Client: Which surface does this minibinder cover? The target is a cytidine deaminase from Bacteroidota.

Target sequence: MIIRRLTIEFEEWENETTLPEMEAKLLQMARKATSRAYAPYSGFKVGAAIMLENGEIIQGSNQENSSYPVGTCAERTALYYASSQFPGVKIKAIAISAETGEPIPPCGMCRQAMLEFETIQNLNIPVIMGGKTGKIWKTSSVGSLLPLQFDHNHLK

Starting binder: MTLDELEKEIEDAEPEEQFSRLAAYARDNPRRVSYREMQKAAAKLAYRKLAREYGSPLSASVEALLRRLWPEFEAELDRIYAQ

The two are predicted to dock like this:
Amino acid sequence: MIIRRLTIEFEEWENETTLPEMEAKLLQMARKATSRAYAPYSGFKVGAAIMLENGEIIQGSNQENSSYPVGTCAERTALYYASSQFPGVKIKAIAISAETGEPIPPCGMCRQAMLEFETIQNLNIPVIMGGKTGKIWKTSSVGSLLPLQFDHNHLK
Amino acid sequence: MTLDELEKEIEDAEPEEQFSRLAAYARDNPRRVSYREMQKAAAKLAYRKLAREYGSPLSASVEALLRRLWPEFEAELDRIYAQ
Repeated sequence: MIIRRLTIEFEEWENETTLPEMEAKLLQMARKATSRAYAPYSGFKVGAAIMLENGEIIQGSNQENSSYPVGTCAERTALYYASSQFPGVKIKAIAISAETGEPIPPCGMCRQAMLEFETIQNLNIPVIMGGKTGKIWKTSSVGSLLPLQFDHNHLK
Repeated sequence: MTLDELEKEIEDAEPEEQFSRLAAYARDNPRRVSYREMQKAAAKLAYRKLAREYGSPLSASVEALLRRLWPEFEAELDRIYAQ
């Protein structure tokens, strides 16, 4: 039996005033998007913002549905709108926020949805995670949020 | 017991128990609660369970379980309310 270890690094920032300007702006737009969430069932409102290489910023918010499988997370509303409106345009960064006092990582389904775009475009997508207040987490890629995918790559 | 009281009682239960208890409630009370009220109750429990696991490694497995159970729950409601 051999024990293997995987190390994943992420940045922790005290608040948005210490972030690079464009990342701070993107996080603020994700925060603003939370007010557009449709979450009558959970009350948990999430906002997302995507920076495209053409300079566009696309916002999204979670949209719940009484038929559960129809519901869509904030990240996916933004991703699918961005892909629909600007097909083939690469994503430079994604910010996610909720009405919390701490950073909010994306759920597993949203991590997988974001990974598809990262993989297809062959360019890492930094992910900035915040709340209404509190610290901010940043990963250099979507793949960093999916450690099982990285076992092979880290052992090469 | 009211639907709201049932929801409170099972809010911390696993999704399989939640759907089973809701289906049983609908079977016992088909003229007191509508298909849509049952759908909304199930949606509340499902989305609250997922919100509690948001950002957790378990969120993917919880989401997959909910997606597998939901069609079975709707099929049961269809049978109950077709009468």

Consultant: The binder's third and fourth helices cover mostly loops, spanning target Tyr41 to Val46, Glu64 to Pro69 and Ile104 to Met109. The structures and binding effects here are computed estimates that experiments would have to confirm.

Client: What happens with Q39E and R48E in the binder?

Consultant: Computed binding goes down sharply, and no reliable pose emerges. Binder Gln39 rests on target Ser66, while Arg48 hydrogen-bonds to the backbone of target Tyr41. Glutamate cannot donate that bond, though either substitution could be responsible.

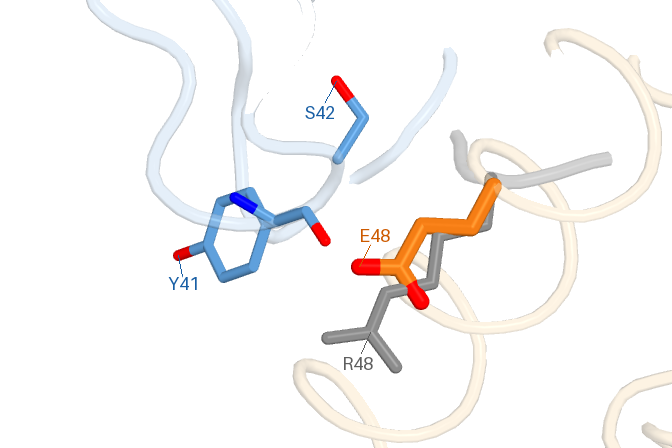
R48E overlaid on the earlier pose near Tyr41 and Ser42, with the old side chain gray, the new one orange and target residues blue. Each close-up shows one of several predicted models, with close polar atoms joined by dashes; some don't hold up in repeat predictions, and the text doesn't count them.

Client: And K44R with A46I?

Consultant: The score is essentially unchanged. Arginine lies against target Tyr41 as lysine does, and isoleucine takes over alanine's contact with target Tyr68. The extra bulk brings no evident benefit, so the start remains the working design.

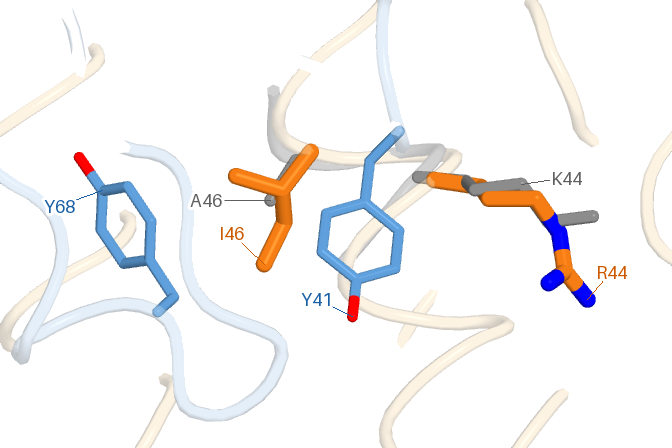
K44R and A46I beside target Tyr41 and Tyr68.

Client: How about Y47R with L50A?

Consultant: This variant is far inferior by the score and has no dependable placement. Binder Tyr47 normally nestles among target Tyr41, Glu64 and Tyr68, hydrogen-bonding to the backbone of Asn65 and Tyr68. Binder Leu50 also touches Tyr68. Arginine may fit the ring's site poorly, but this pair cannot separate the two effects.

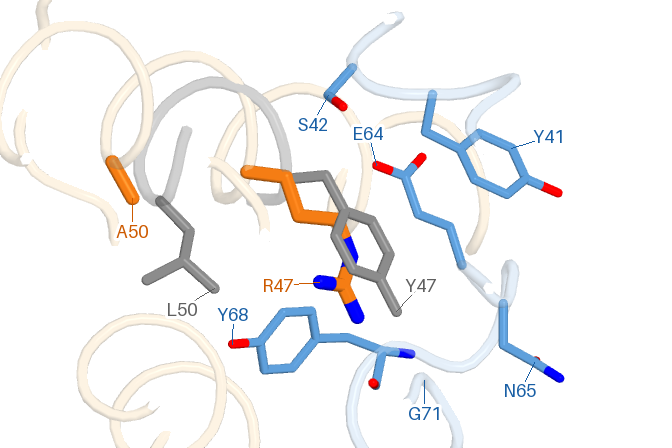
Y47R and L50A overlaid on the earlier pose near target Tyr41, Glu64, Asn65 and Tyr68.

Client: What if A46I is paired with L66R?

Consultant: Computed binding goes down. Ile46 still meets target Tyr68, but Arg66 only grazes the ring that leucine leans on. Since A46I is tolerated alongside K44R, I suspect the loss of leucine's hydrophobic contact.

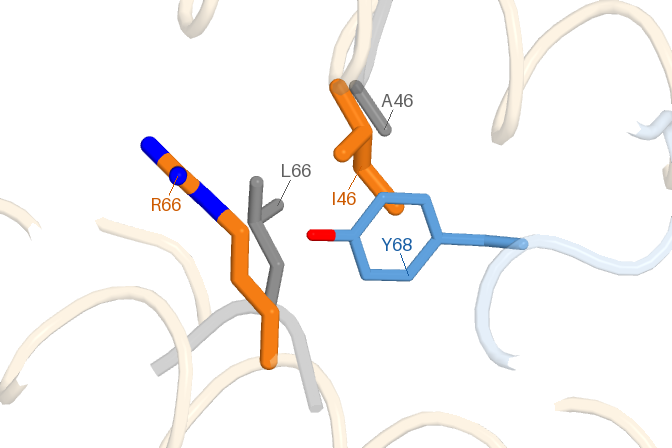
A46I and L66R around target Tyr68.

Client: What does Y47L do alone?

Consultant: It is inferior by the score. Leucine still reaches target Tyr41, Glu64 and Tyr68 and adds Ser42, but the hydrogen bonds to the Asn65 and Tyr68 backbone disappear. Filling the space seems insufficient without tyrosine's hydroxyl.

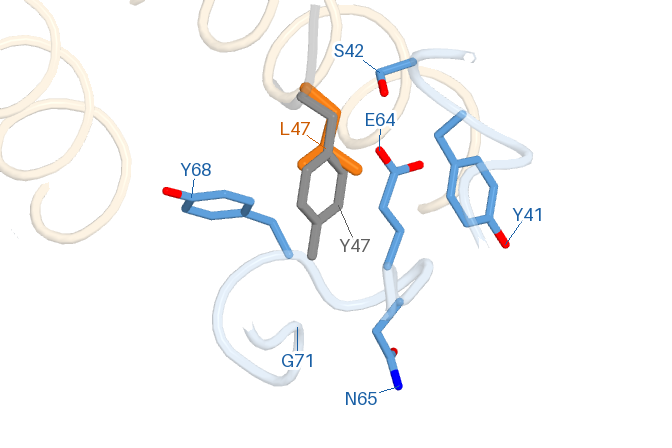
Y47L amid target Tyr41, Ser42, Glu64, Asn65 and Tyr68.

Client: And L66S with E74I?

Consultant: Computed binding goes down with this pair. Small, polar Ser66 hardly reaches target Tyr68, and Ile74 gives up glutamate's hydrogen bond to target Ser67. Contacts gained elsewhere apparently do not compensate.

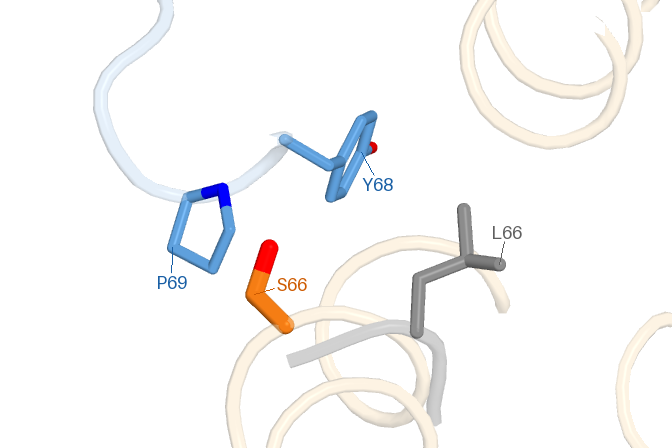
L66S near target Tyr68 and Pro69.

Client: What about Y54L with W70F?

Consultant: By the score it is much inferior, with no trustworthy pose. Binder Tyr54 occupies a pocket lined by target Phe44, Val46, Ile104, Pro106 and Cys107, where it hydrogen-bonds to Glu75. Binder Trp70 covers target Ser67 to Pro69. Both replacements are smaller and cannot hydrogen-bond, so either could weaken the fit.

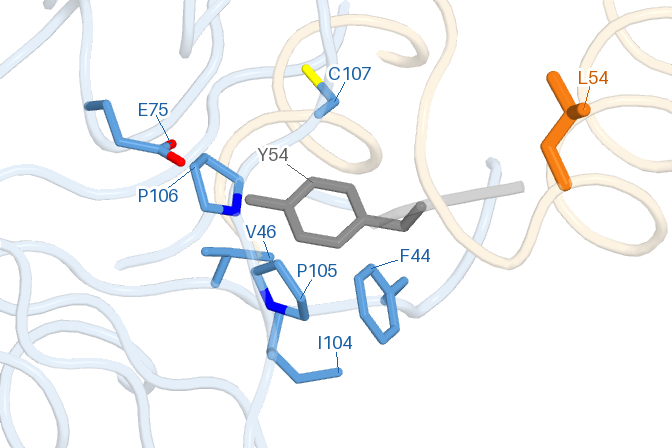
Y54L overlaid on the earlier pose among target Phe44, Val46, Glu75 and Cys107.

Client: How does Y54R fare?

Consultant: Computed binding goes up, making this the working design. Arginine keeps tyrosine's packing in the pocket, replaces the hydrogen bond to target Glu75 with a salt bridge, and bonds to the backbone of target Pro105. A long chain with a positive tip appears well matched to a hydrophobic pocket containing an acid.

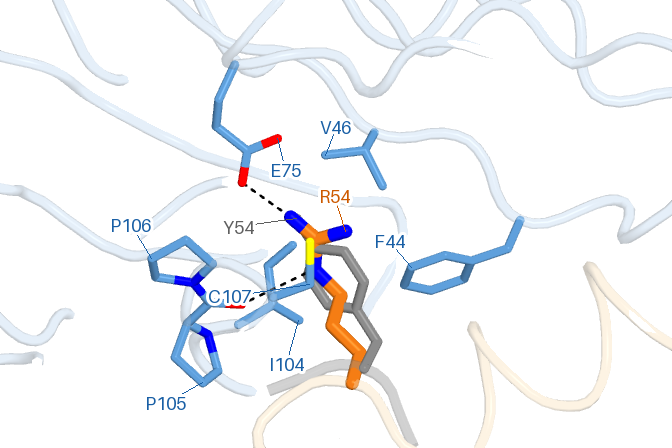
Y54R with target Phe44, Val46, Glu75, Pro105 and Cys107.

Client: On that background, what do L50A and R67L do?

Consultant: The variant is superior by the score, and both substitutions carry forward. Binder Arg67 bonds to the backbone of target Pro69 but sits near the like charge of target Arg76. Leucine removes that charge and settles against target Tyr68, Pro69 and Met109, while binder Trp70 gains a hydrogen bond to target Ser67. Ala50 nearly loses contact with Tyr68, so R67L is the likelier contributor, though it is not isolated.

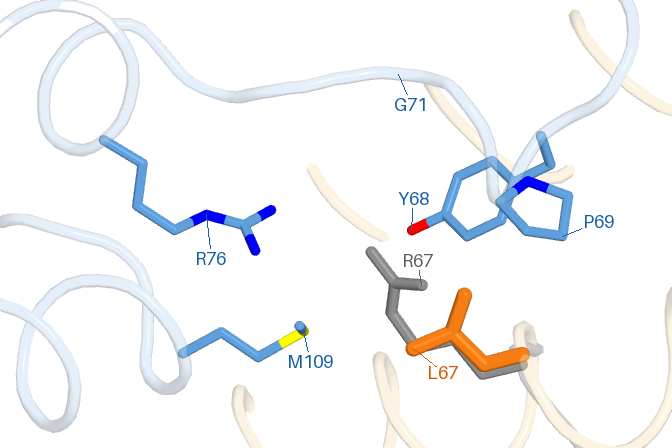
R67L near target Tyr68, Pro69, Arg76 and Met109.

Client: What about R54Y with E74F?

Consultant: Computed binding goes down steeply, leaving the pose uncertain. Tyrosine forfeits the salt bridge to target Glu75, and phenylalanine cannot keep the hydrogen bond to target Ser67. The starting binder docks with Tyr54, so that reversal alone may not explain so large a drop.

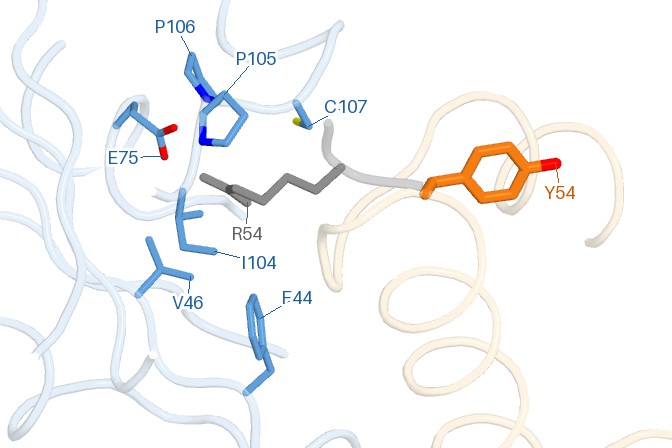
R54Y among target Phe44, Val46, Glu75 and Pro105.

Client: And R48Y with R54K?

Consultant: That pair is far inferior by the score and finds no convincing pose. Lysine keeps the charge but lacks arginine's broad, forked tip, which may be needed to reach both target Glu75 and Pro105. R48Y also removes the arginine bonded to target Tyr41, so the cause is ambiguous.

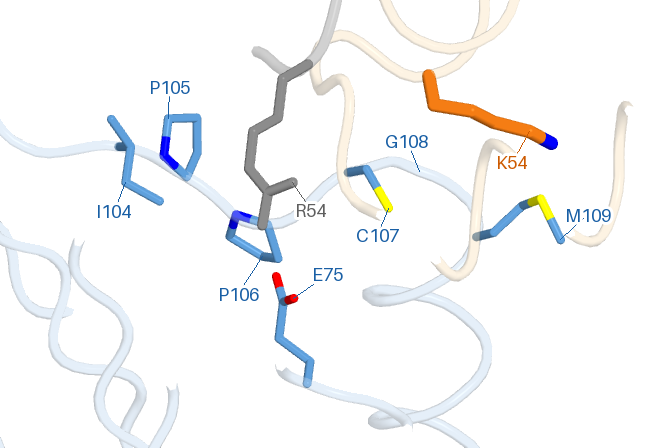
R54K overlaid on the earlier pose near target Glu75, Pro105 and Cys107.

Client: How do R54W and S59Q compare?

Consultant: Computed binding goes down. Tryptophan packs in the pocket and still bonds to target Pro105, but offers Glu75 no charge. Gln59 touches target Cys107 and loses serine's bond to the Gly108 backbone, while binder Glu63 lets go of target Met109. Lost polar contacts plausibly outweigh the packing.

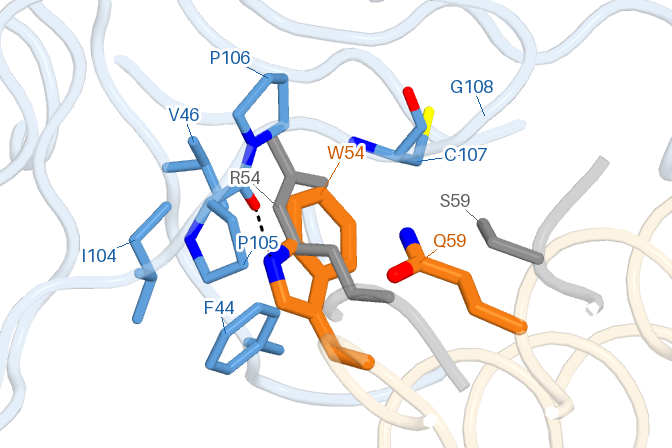
R54W and S59Q near target Phe44, Pro105, Cys107 and Gly108.

Client: What comes of E63F with L66D?

Consultant: By the score, this variant is markedly inferior. Phe63 still touches target Met109 but lacks glutamate's bond to its backbone and its contact with Cys107. Asp66 scarcely meets target Tyr68, echoing the other polar replacements of that leucine.

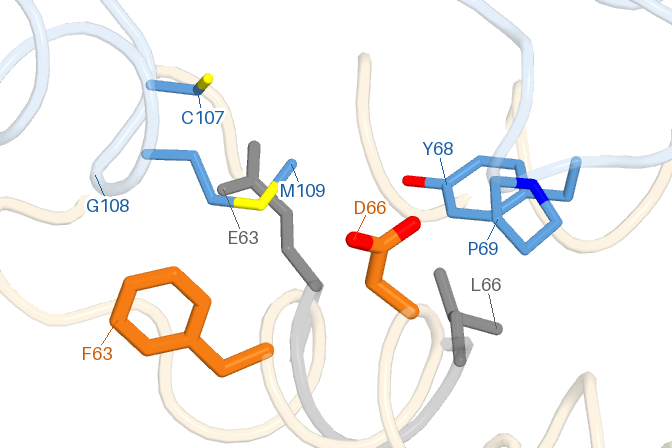
E63F and L66D beside target Tyr68, Cys107 and Met109.

Client: And A60M with A64L?

Consultant: Computed binding goes up, and the working design takes both. Methionine keeps alanine's contact with target Gly108 and extends to Gln112, which may explain the gain. Position 64 has no lasting target contact before or after, although leucine could help indirectly by supporting the helix.

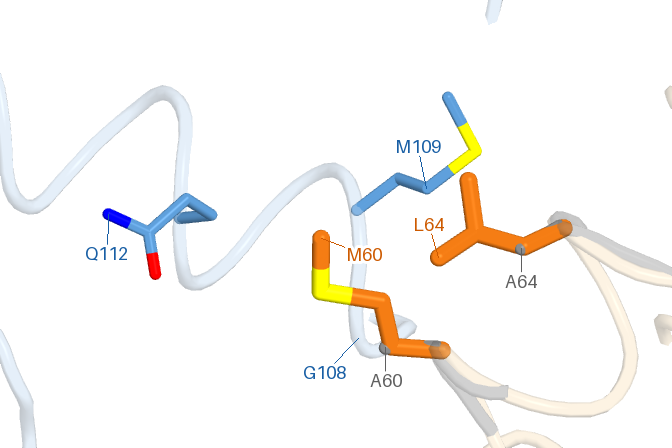
A60M and A64L near target Gly108, Met109 and Gln112.

Client: What about A46F with L67T?

Consultant: The result is inferior by the score. Phe46 touches only target Tyr68, as alanine does. The shorter Thr67 keeps target Pro69 but loses Tyr68 and Met109, and binder Glu74 loses its bond to target Ser67. Thinner coverage of that hydrophobic patch is a plausible cause.

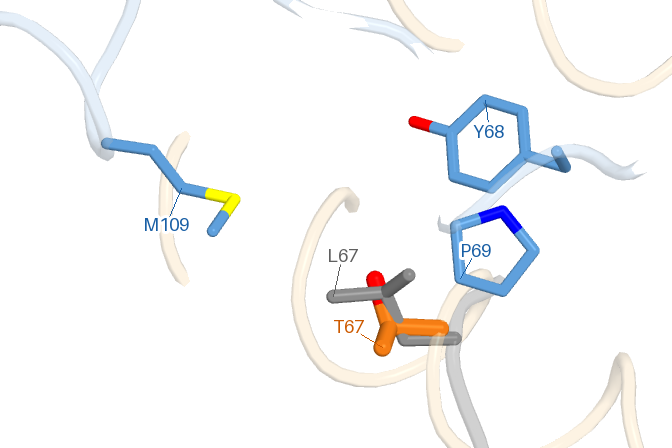
L67T beside target Tyr68, Pro69 and Met109.

Client: Do S20A and K40R matter?

Consultant: Computed binding stays about level, so neither is kept. Binder position 20, in the second helix, makes no stable target contact either way, and Arg40 simply takes lysine's place against target Tyr41.

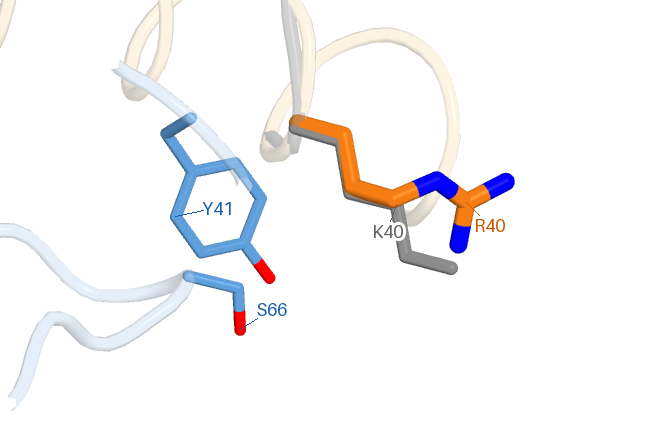
K40R near target Tyr41 and Ser66.

Client: And A51W with R54L?

Consultant: Computed binding goes down. Trp51 keeps alanine's contact with target Phe44, reaches Val46 and hydrogen-bonds to Ser42. However, Leu54 retains only target Cys107, losing the links to Glu75 and Pro105, and binder Tyr47 and Arg48 each lose a bond to the target backbone. Tryptophan's additions seem unable to offset those losses.

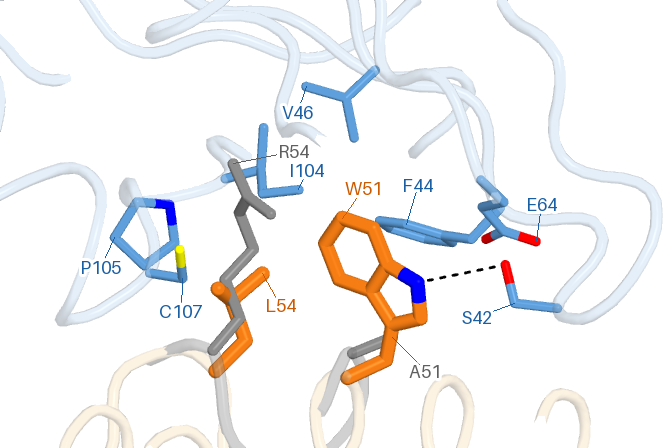
A51W and R54L among target Ser42, Phe44, Val46 and Cys107.

Client: Which design is best overall?

Consultant: The one carrying L50A, Y54R, A60M, A64L and R67L. It is far superior to the start by the score, with a confidently predicted interface.

Final binder: MTLDELEKEIEDAEPEEQFSRLAAYARDNPRRVSYREMQKAAAKLAYRKAARERGSPLSMSVELLLLRLWPEFEAELDRIYAQ

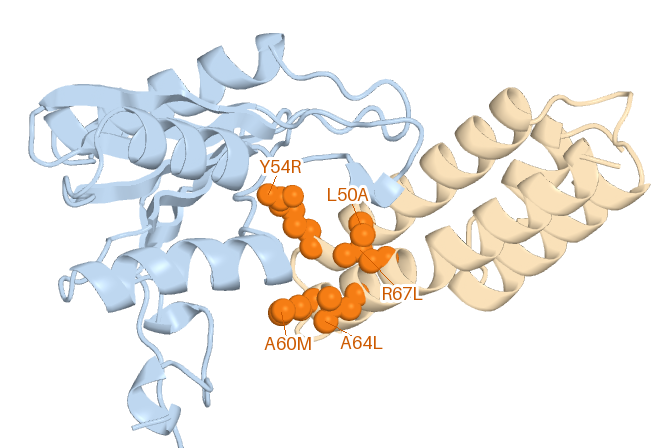
The final complex, with the target pale blue, the binder pale orange and side chains that differ from the start as orange spheres.

Client: What does this target want from a binder?

Consultant: The clearest predicted preferences, from single substitutions, are at binder positions 54 and 47. Arginine at 54 pairs with target Glu75 and bonds to Pro105, while tyrosine at 47 combines packing with backbone hydrogen bonds.

More tentatively, since the evidence comes from pairs, the predictions favor leucines at 66 and 67 over target Tyr68, with the latter also reaching Pro69 and Met109, and methionine at 60 toward Gln112. They support keeping binder Arg48, Ser59, Glu63, Trp70 and Glu74 as hydrogen-bonding partners. Positions 40 and 44 appear to accept lysine or arginine.

They argue against polar residues at binder position 66, a positive charge near target Arg76, and trading the interface's hydrogen bonds or salt bridge for hydrophobic bulk.